# Shaping a nanobody against a DUF2325 protein

The target is a DUF2325 domain-containing protein from Porcincola intestinalis, possibly just one domain of it. The site spans a helix, the loop after it and a neighboring strand, offering hydrophobic side chains, charges and exposed backbone.

Target sequence: MSIVIIGGNECMERDYLNLCKEHGCNAKVFCKYKSCMKDRIGNPDLMILFTHTVSHKMIKVALDSAGTGTQIVRTHTSSKTSLRSILRTYAQT

Starting nanobody (VHH): QVQLQESGGGSVQAGGSLRLSCVASGSILRILMMDWYRQAPGKQRELVAGITINGNTEYGDFVKGRFTISRDNAKNTVYLQMDSLKPEDTAVYYCAADIKIRPGKTNLYWGHGTQVTVSS

Backbone model:
């Protein structure tokens, strides 16, 4: 399962990646907007939006990249506990 | 052009219920997220609830289980069921949606709002 994470705390990027790996998932993390973001998002199986920490510019770019098969999940909290809960719910193992 | 139209607002006594609806119309390829916001006089606009195209939901902290967001993708409609209403829920409620109108073009759209008034 491929995952894209939009937002979150930049200093937690490794934690996000490690949690996804623990669930057998490959993740890309974009904690802040970068101009190359739209080319790097690809077509993930799961897109996670940490809505408290993102600009609408980031959200717009991410949503525009989402394919018909992409599950889109939103939450305002960007903790490890929040991500673990999302992975248990939406990641297939 | 895309338009959002809210309905279902009105006046109700405390403890009562209301159901808001918002219909999206126009040139729509996909509606990726739909939200309800509210704004009371003198306060900042705040998220009430949001729902993704997959049915994942997010609620404002003040909701505390009293409101339920849902959507009907076939009708391009989002609903907000508001139960156990309190006077502090009095506000203009706005529908918002992130809508893809063609490949490579996704925008945020807003409705004009519907008044909800809760009297004690």
């Amino acid at each position: 399962m491929s995952i894209v994470i939009i937002g979150g705390n930049e200093c937690m990027e490794r934690d996000y990646l490690n949690l996804c790996k623990e669930h057998g998932c490959n993740a890309k993390v974009f904690c802040k907007y970068k101009s190359c973001m739209k080319d790097r998002i690809g077509n993930p199986d799961l897109m996670i939006l940490f809505t408290h920490t993102v600009s609408h510019k980031m959200i717009k770019v991410a949503l525009d990249s989402a394919g018909t098969g992409t599950q889109i999940v939103r939450t305002h909290t960007s903790s490890k506990t929040s991500l673990r809960s999302i992975l248990r719910t939406y990641a297939q193992t | 052009q895309v338009q959002l139209q809210e309905s279902g607002g009105g006046s109700v006594q405390a403890g009562g219920s209301l159901r808001l609806s918002c219909v999206a119309s126009g040139s729509i390829l996909r509606i990726l997220m739909m939200d309800w916001y509210r704004q009371a006089p003198g306060k900042q606009r705040e998220l009430v609830a949001g729902i993704t195209i997959n049915g994942n939901t997010e609620y404002g902290d003040f909701v505390k289980g009293r409101f339920t967001i849902s959507r009907d993708n076939a009708k391009n409609t989002v609903y907000l069921q508001m139960d156990s209403l309190k006077p502090e829920d009095t506000a203009v409620y706005y529908c918002a949606a992130d809508i893809k109108i063609r490949p490579g073009k996704t925008n945020l759209y807003w409705g004009h709002g519907t008044q909800v008034t809760v009297s004690s």

All structures and binding effects here come from computation, and none has been measured. Numbering is sequential along each chain and follows no antibody scheme. Each candidate makes a substitution in the parent sequence, the best design so far, and is compared with it. CDR1, CDR2 and CDR3 are the nanobody's binding loops.

## CDR1 and CDR2 against the helix and strand

Problem: What follows from changing L to T at position 32, in CDR1?

Solution: The substitution is predicted to impair binding. Binder L32 rests against target L63 and I72, a hydrophobic patch joining helix and strand. The candidate cannot be placed reliably, but threonine is plausibly too short and polar for this patch. L32 stays.

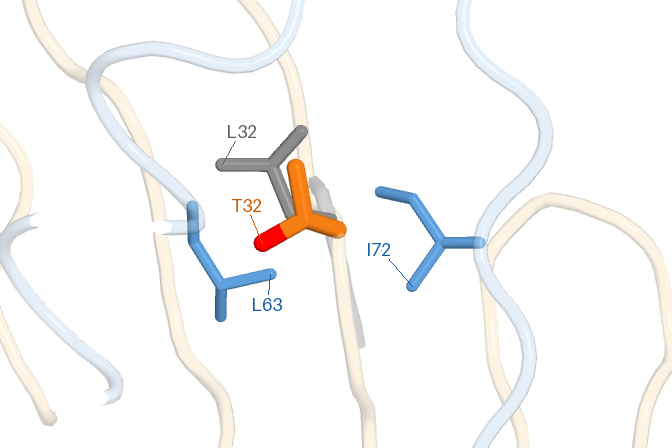
L to T at position 32 beside target L63 and I72, with the old side chain gray, the new one orange and target residues blue. These views use one predicted model apiece and draw its polar contacts as dashes; the text goes by what most predictions agree on, which may be fewer bonds.

Problem: How does I to F at position 51, in CDR2, fare?

Solution: The modelled interaction gets weaker, so I51 remains. It only grazes target R74, and the candidate has no dependable binding geometry, leaving the loss unexplained by contacts.

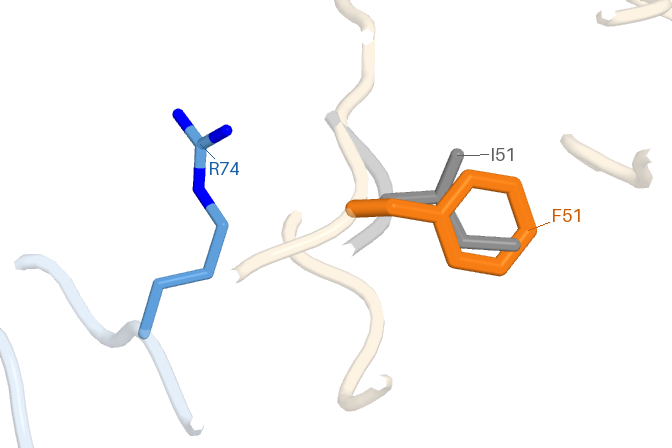
I to F at position 51 near target R74, overlaid on the parent's pose.

Problem: What about L to I at position 32?

Solution: This is predicted to be deleterious, and leucine is kept. Its packing against target L63 and I72 gives way to an uncertain pose. Isoleucine is just as large and also hydrophobic, but branches closer to the backbone, which suggests that shape matters here.

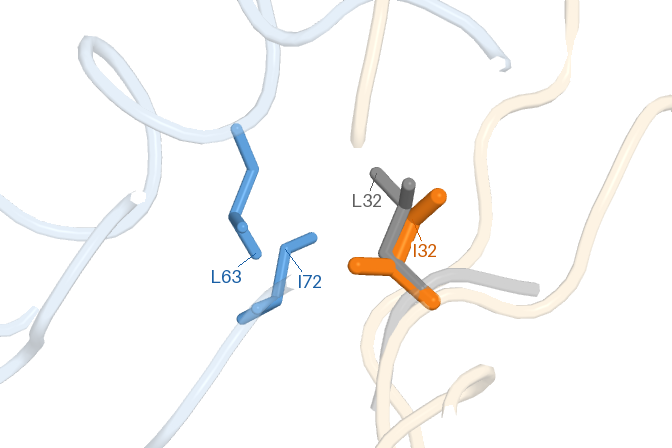
L to I at position 32, with target L63 and I72.

Problem: What does T to Q at position 52, in CDR2, do?

Solution: It is predicted to diminish binding. Binder T52 hydrogen-bonds to the backbone of target I72 and nestles against I72 and R74. No reliable pose emerges with glutamine, whose longer reach may overshoot this nearby strand. T52 stays.

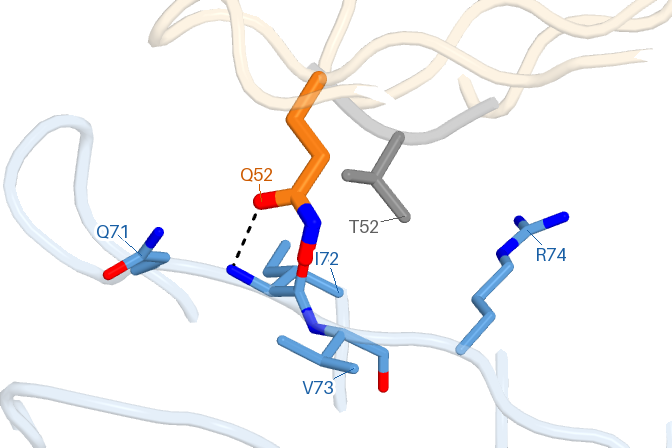
T to Q at position 52, along target Q71 through R74.

Problem: How does the design respond to D to E at position 35, in CDR1?

Solution: The modelled interaction weakens, and D35 is retained. It forms a salt bridge with target R74. Glutamate preserves the charge, yet the candidate's placement is uncertain, so the extra carbon may spoil the spacing of that pair.

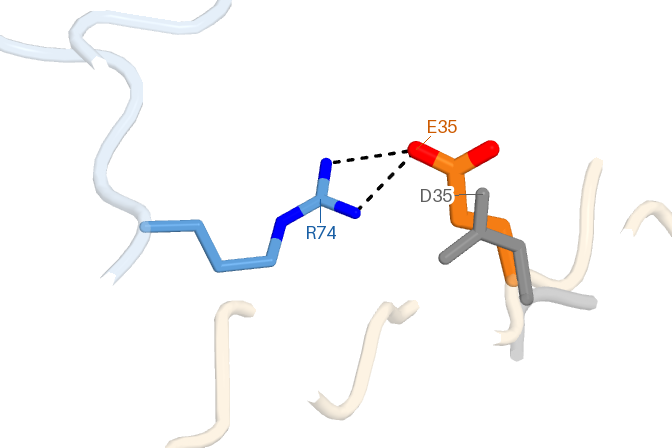
D to E at position 35, with target R74.

## The flanks of the site

Problem: What is the effect of G to R at position 104, in CDR3?

Solution: It is predicted to boost binding, and R104 enters the parent sequence. Both residues merely brush target D64. Meanwhile, binder R30 loses its hydrogen bond to the target A66 backbone, and binder T106 stops packing against D64. These contacts do not explain the gain, though longer-range attraction between arginine and the acidic D64 might.

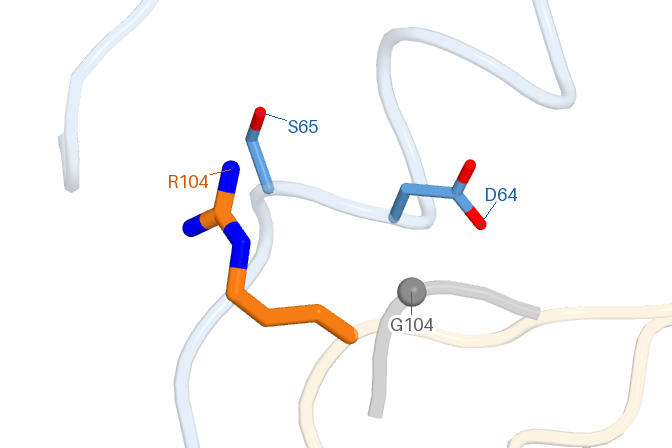
G to R at position 104, near target D64 and S65.

Problem: What happens with E to D at position 58, in CDR2?

Solution: The substitution is predicted to be beneficial and is carried forward. Binder E58 hydrogen-bonds to target T51 and forms a salt bridge with R74. Aspartate gives these up, and binder N56 loses its packing against R74. However, D58 still lies against target T75 and H76, keeps the hydrogen bond to the H76 backbone and adds one to its side chain. The shorter acid seems better matched to this histidine.

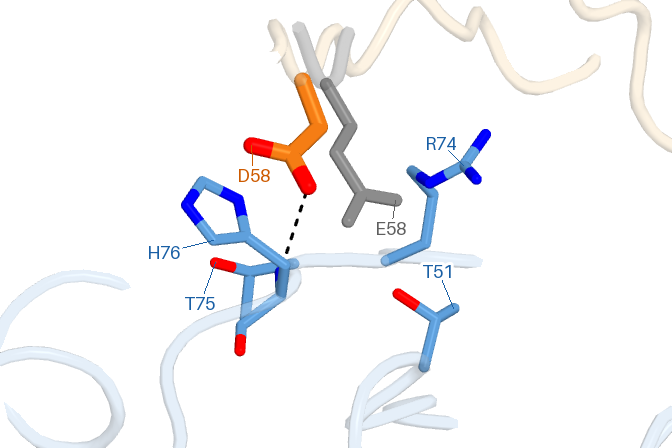
E to D at position 58, with target T51, R74, T75 and H76.

## CDR2 along the strand

Problem: With R104 and D58 in the binder, what does T to Q at position 52 do?

Solution: It is predicted to be strongly deleterious and is discarded. Threonine's hydrogen bond to the target I72 backbone and its packing against I72 and R74 again give way to an unreliable pose. The apparent need for a compact residue persists.

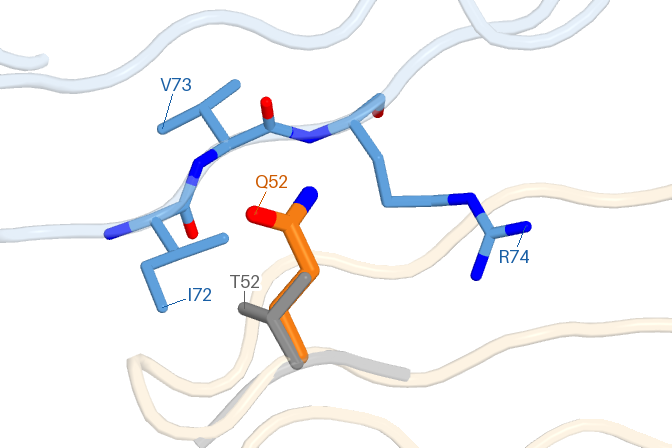
T to Q at position 52, overlaid on the parent's pose beside target I72, V73 and R74.

Problem: What comes of G to Y at position 50, in CDR2?

Solution: The modelled interaction gets much weaker, so G50 stays. Glycine hardly reaches target R74, whereas tyrosine leans on it and hydrogen-bonds to its backbone. But binder T52 loses its packing against R74, and binder D58 loses its hold on target T75 and the H76 backbone. The ring probably makes its contacts by crowding out its neighbors.

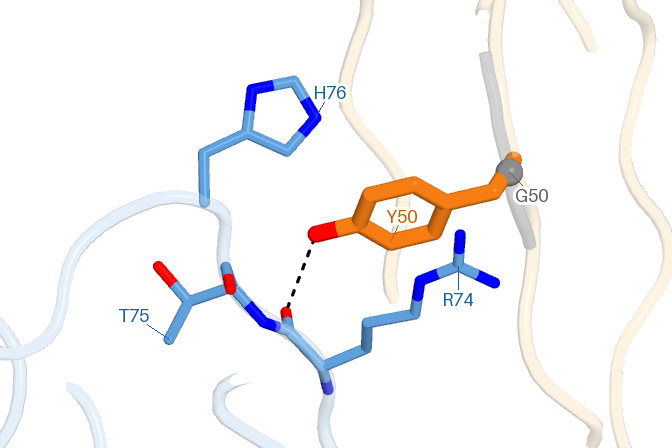
G to Y at position 50, with target R74, T75 and H76.

## Around the helix end and the start of the strand

Problem: How does K to M at position 100, in CDR3, turn out?

Solution: It is predicted to impair binding. Binder K100 hydrogen-bonds to the backbone of target L63, D64 and A66, where carbonyls at the helix end suit a positive amino group. Methionine only rests against D64. Binder R30 regains its bond to the A66 backbone, apparently too little compensation, and K100 is kept.

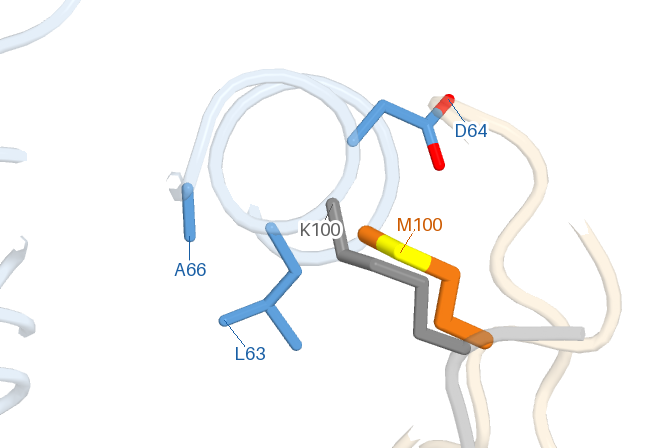
K to M at position 100, with target L63, D64 and A66.

Problem: What follows from R to D at position 104?

Solution: Predicted binding diminishes, and R104 remains. Either residue only skims target D64. Binder D58 even gains packing against target R74, and binder T106 a hydrogen bond to the target L63 backbone. Direct contacts offer no explanation, but a preference for positive charge near D64 would fit glycine, arginine and aspartate alike.

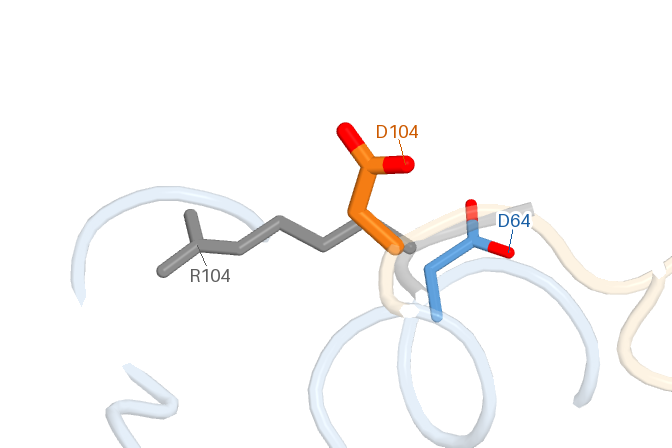
R to D at position 104, near target D64.

Problem: What does N to M at position 54, in CDR2, bring?

Solution: It is predicted to impair binding severely and is dropped. Binder N54 lies against target Q71 and hydrogen-bonds to the I72 backbone. Methionine touches both residues but cannot supply that bond, and binder D98 also loses its hydrogen bond to target H56. Hydrophobic contact seems a poor replacement for a polar anchor on the strand.

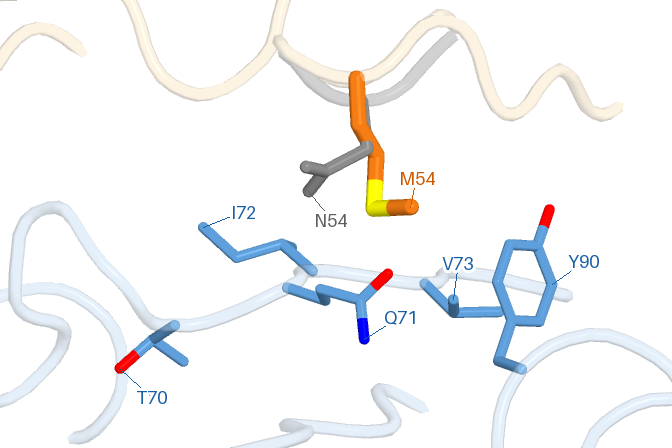
N to M at position 54, with target T70 through V73 and Y90.

Problem: How does T to R at position 106, in CDR3, fare?

Solution: The modelled interaction becomes far weaker, so T106 stays. It sits against target L63 and hydrogen-bonds to D64 through both its backbone and its side chain. Arginine yields no trustworthy pose. Although its charge complements D64, it may be too long for such close quarters.

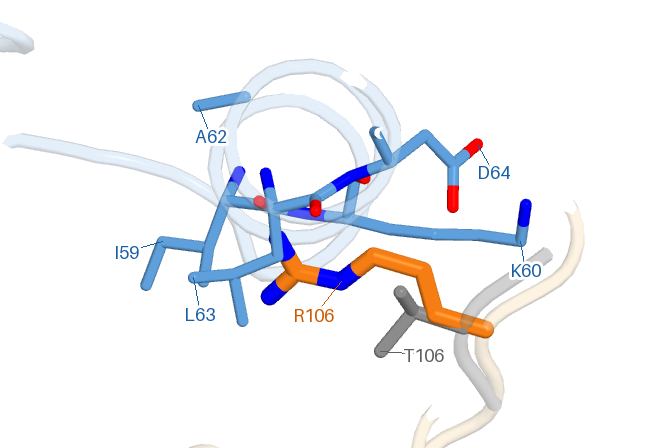
T to R at position 106, overlaid on the parent's pose near target K60, L63 and D64.

Problem: And what of T to F at position 106?

Solution: This is predicted to be highly deleterious and is set aside. The candidate cannot be positioned with confidence. Phenylalanine might suit target L63, but it lacks the hydroxyl that bonds to D64. Together with arginine, it points to a need for a small polar side chain.

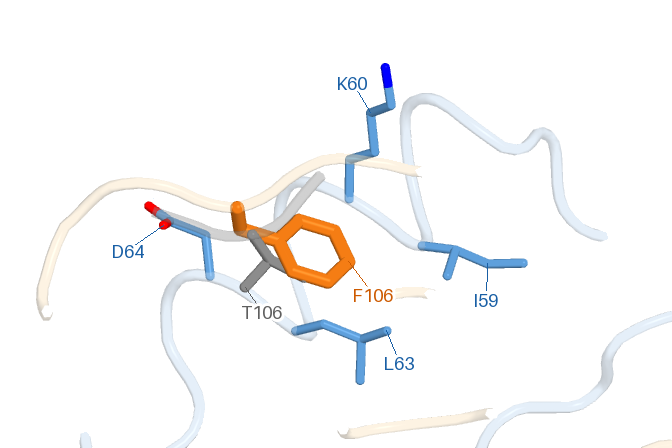
T to F at position 106, with target I59, K60, L63 and D64.

## CDR1 and CDR2 across the site

Problem: What results from L to F at position 32?

Solution: It is predicted to diminish binding sharply, and L32 is retained. The ring still meets target L63 and I72, but binder R30 comes away from target T68, and binder K100 loses its bonds to the backbone of L63 and D64. The added bulk may displace nearby residues, consistent with a space that fits leucine closely.

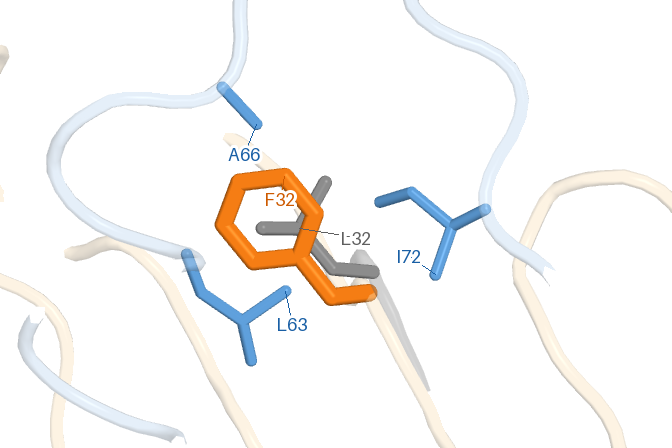
L to F at position 32, with target L63, A66 and I72.

Problem: What happens with T to P at position 57, in CDR2?

Solution: The modelled interaction gets weaker, so T57 remains. Threonine scarcely touches target R74 and proline makes no lasting contact, while binder D58 gains packing against R74. The contacts leave the result unexplained, though proline may restrict the binder's backbone unfavorably.

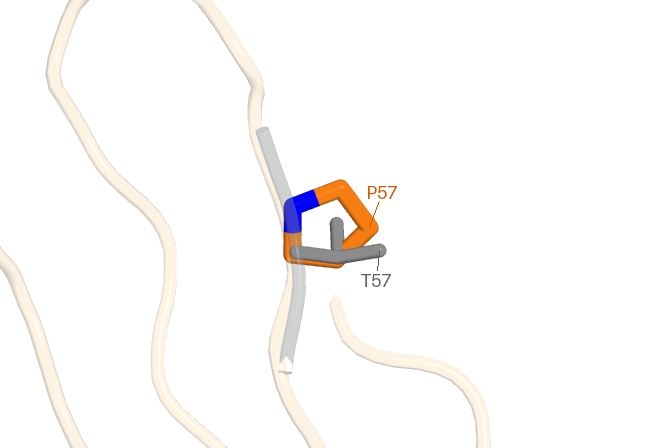
T to P at position 57, with no target residue close enough to be drawn.

## CDR3 along the helix

Problem: What is the effect of D to W at position 98, in CDR3?

Solution: It is predicted to improve binding, and W98 joins the parent sequence. Aspartate hydrogen-bonds to target H56 and touches L63. Tryptophan gives up the bond but spreads across target H56, I59, K60 and L63. Covering this helix face, with its hydrophobic side chains, probably outweighs the lost polar contact.

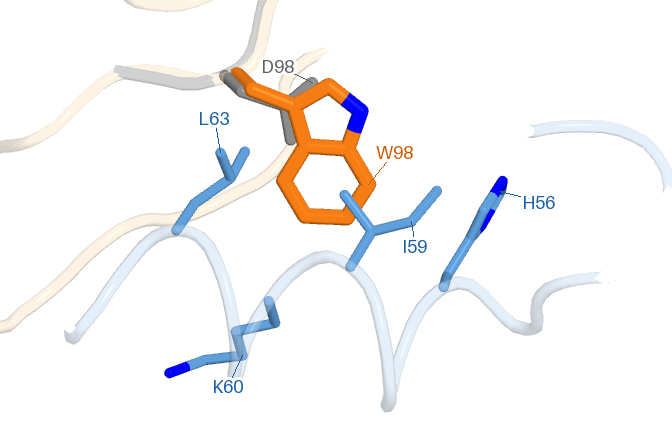
D to W at position 98, with target H56, I59, K60 and L63.

Problem: How does K to N at position 105, in CDR3, turn out?

Solution: The substitution is predicted to be neutral, and K105 stays. Lysine only brushes target D64, while asparagine hydrogen-bonds to target K60. Such a bond may gain little because both partners could otherwise bond to water.

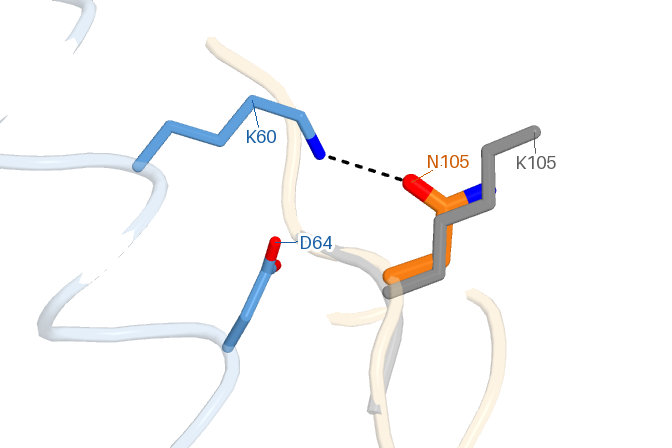
K to N at position 105, with target K60 and D64.

## CDR2 at the strand backbone

Problem: What does N to S at position 54 do?

Solution: The modelled interaction is about unchanged, so N54 is kept. Serine loses the packing against target Q71 but preserves the hydrogen bond to the I72 backbone. Set beside methionine, which does the reverse, this suggests that the bond is what matters most here.

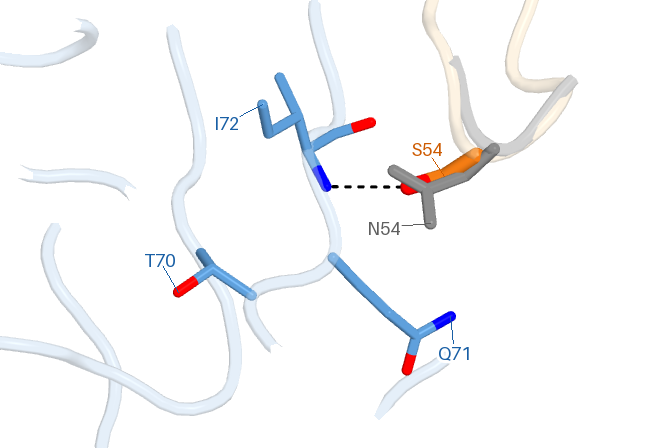
N to S at position 54, with target T70, Q71 and I72.

## The whole interface

The best design combines G to R at position 104, E to D at position 58 and D to W at position 98. It is predicted to bind far better than the starting nanobody, and its interface is modelled with confidence.

Final sequence: QVQLQESGGGSVQAGGSLRLSCVASGSILRILMMDWYRQAPGKQRELVAGITINGNTDYGDFVKGRFTISRDNAKNTVYLQMDSLKPEDTAVYYCAAWIKIRPRKTNLYWGHGTQVTVSS

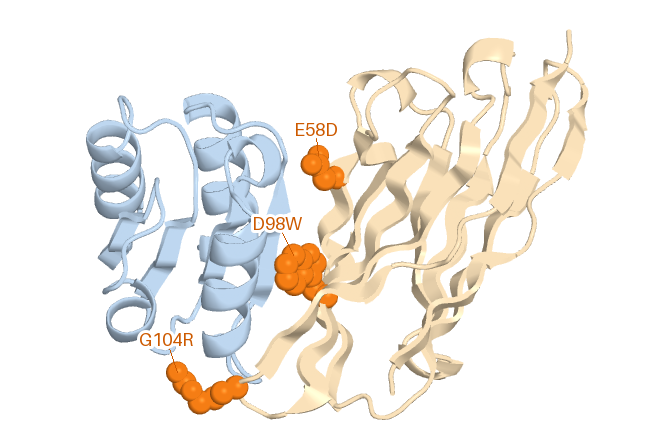
The final complex, with the target pale blue, the binder pale orange and side chains that differ from the start as orange spheres.

Along the target helix, the predictions favor a broad aromatic residue at binder position 98 and leucine at 32, against target L63 and I72. Near the helix end, they favor lysine at binder position 100 for backbone hydrogen bonds, threonine at 106 for target D64, and arginine at 104, perhaps for its charge.

Along the strand, they favor short polar side chains in the binder: threonine at 52 and asparagine or serine at 54 for the target I72 backbone, aspartate at 35 for target R74, and aspartate at 58 for target H76.

They argue against bulk at binder positions 50, 51, 52 and 106, reshaping L32, lengthening D35, proline at 57, an acid at 104, and methionine in place of the hydrogen-bonding side chains at 54 and 100. Extra size appears most useful where it covers the helix face without disturbing the surrounding polar contacts.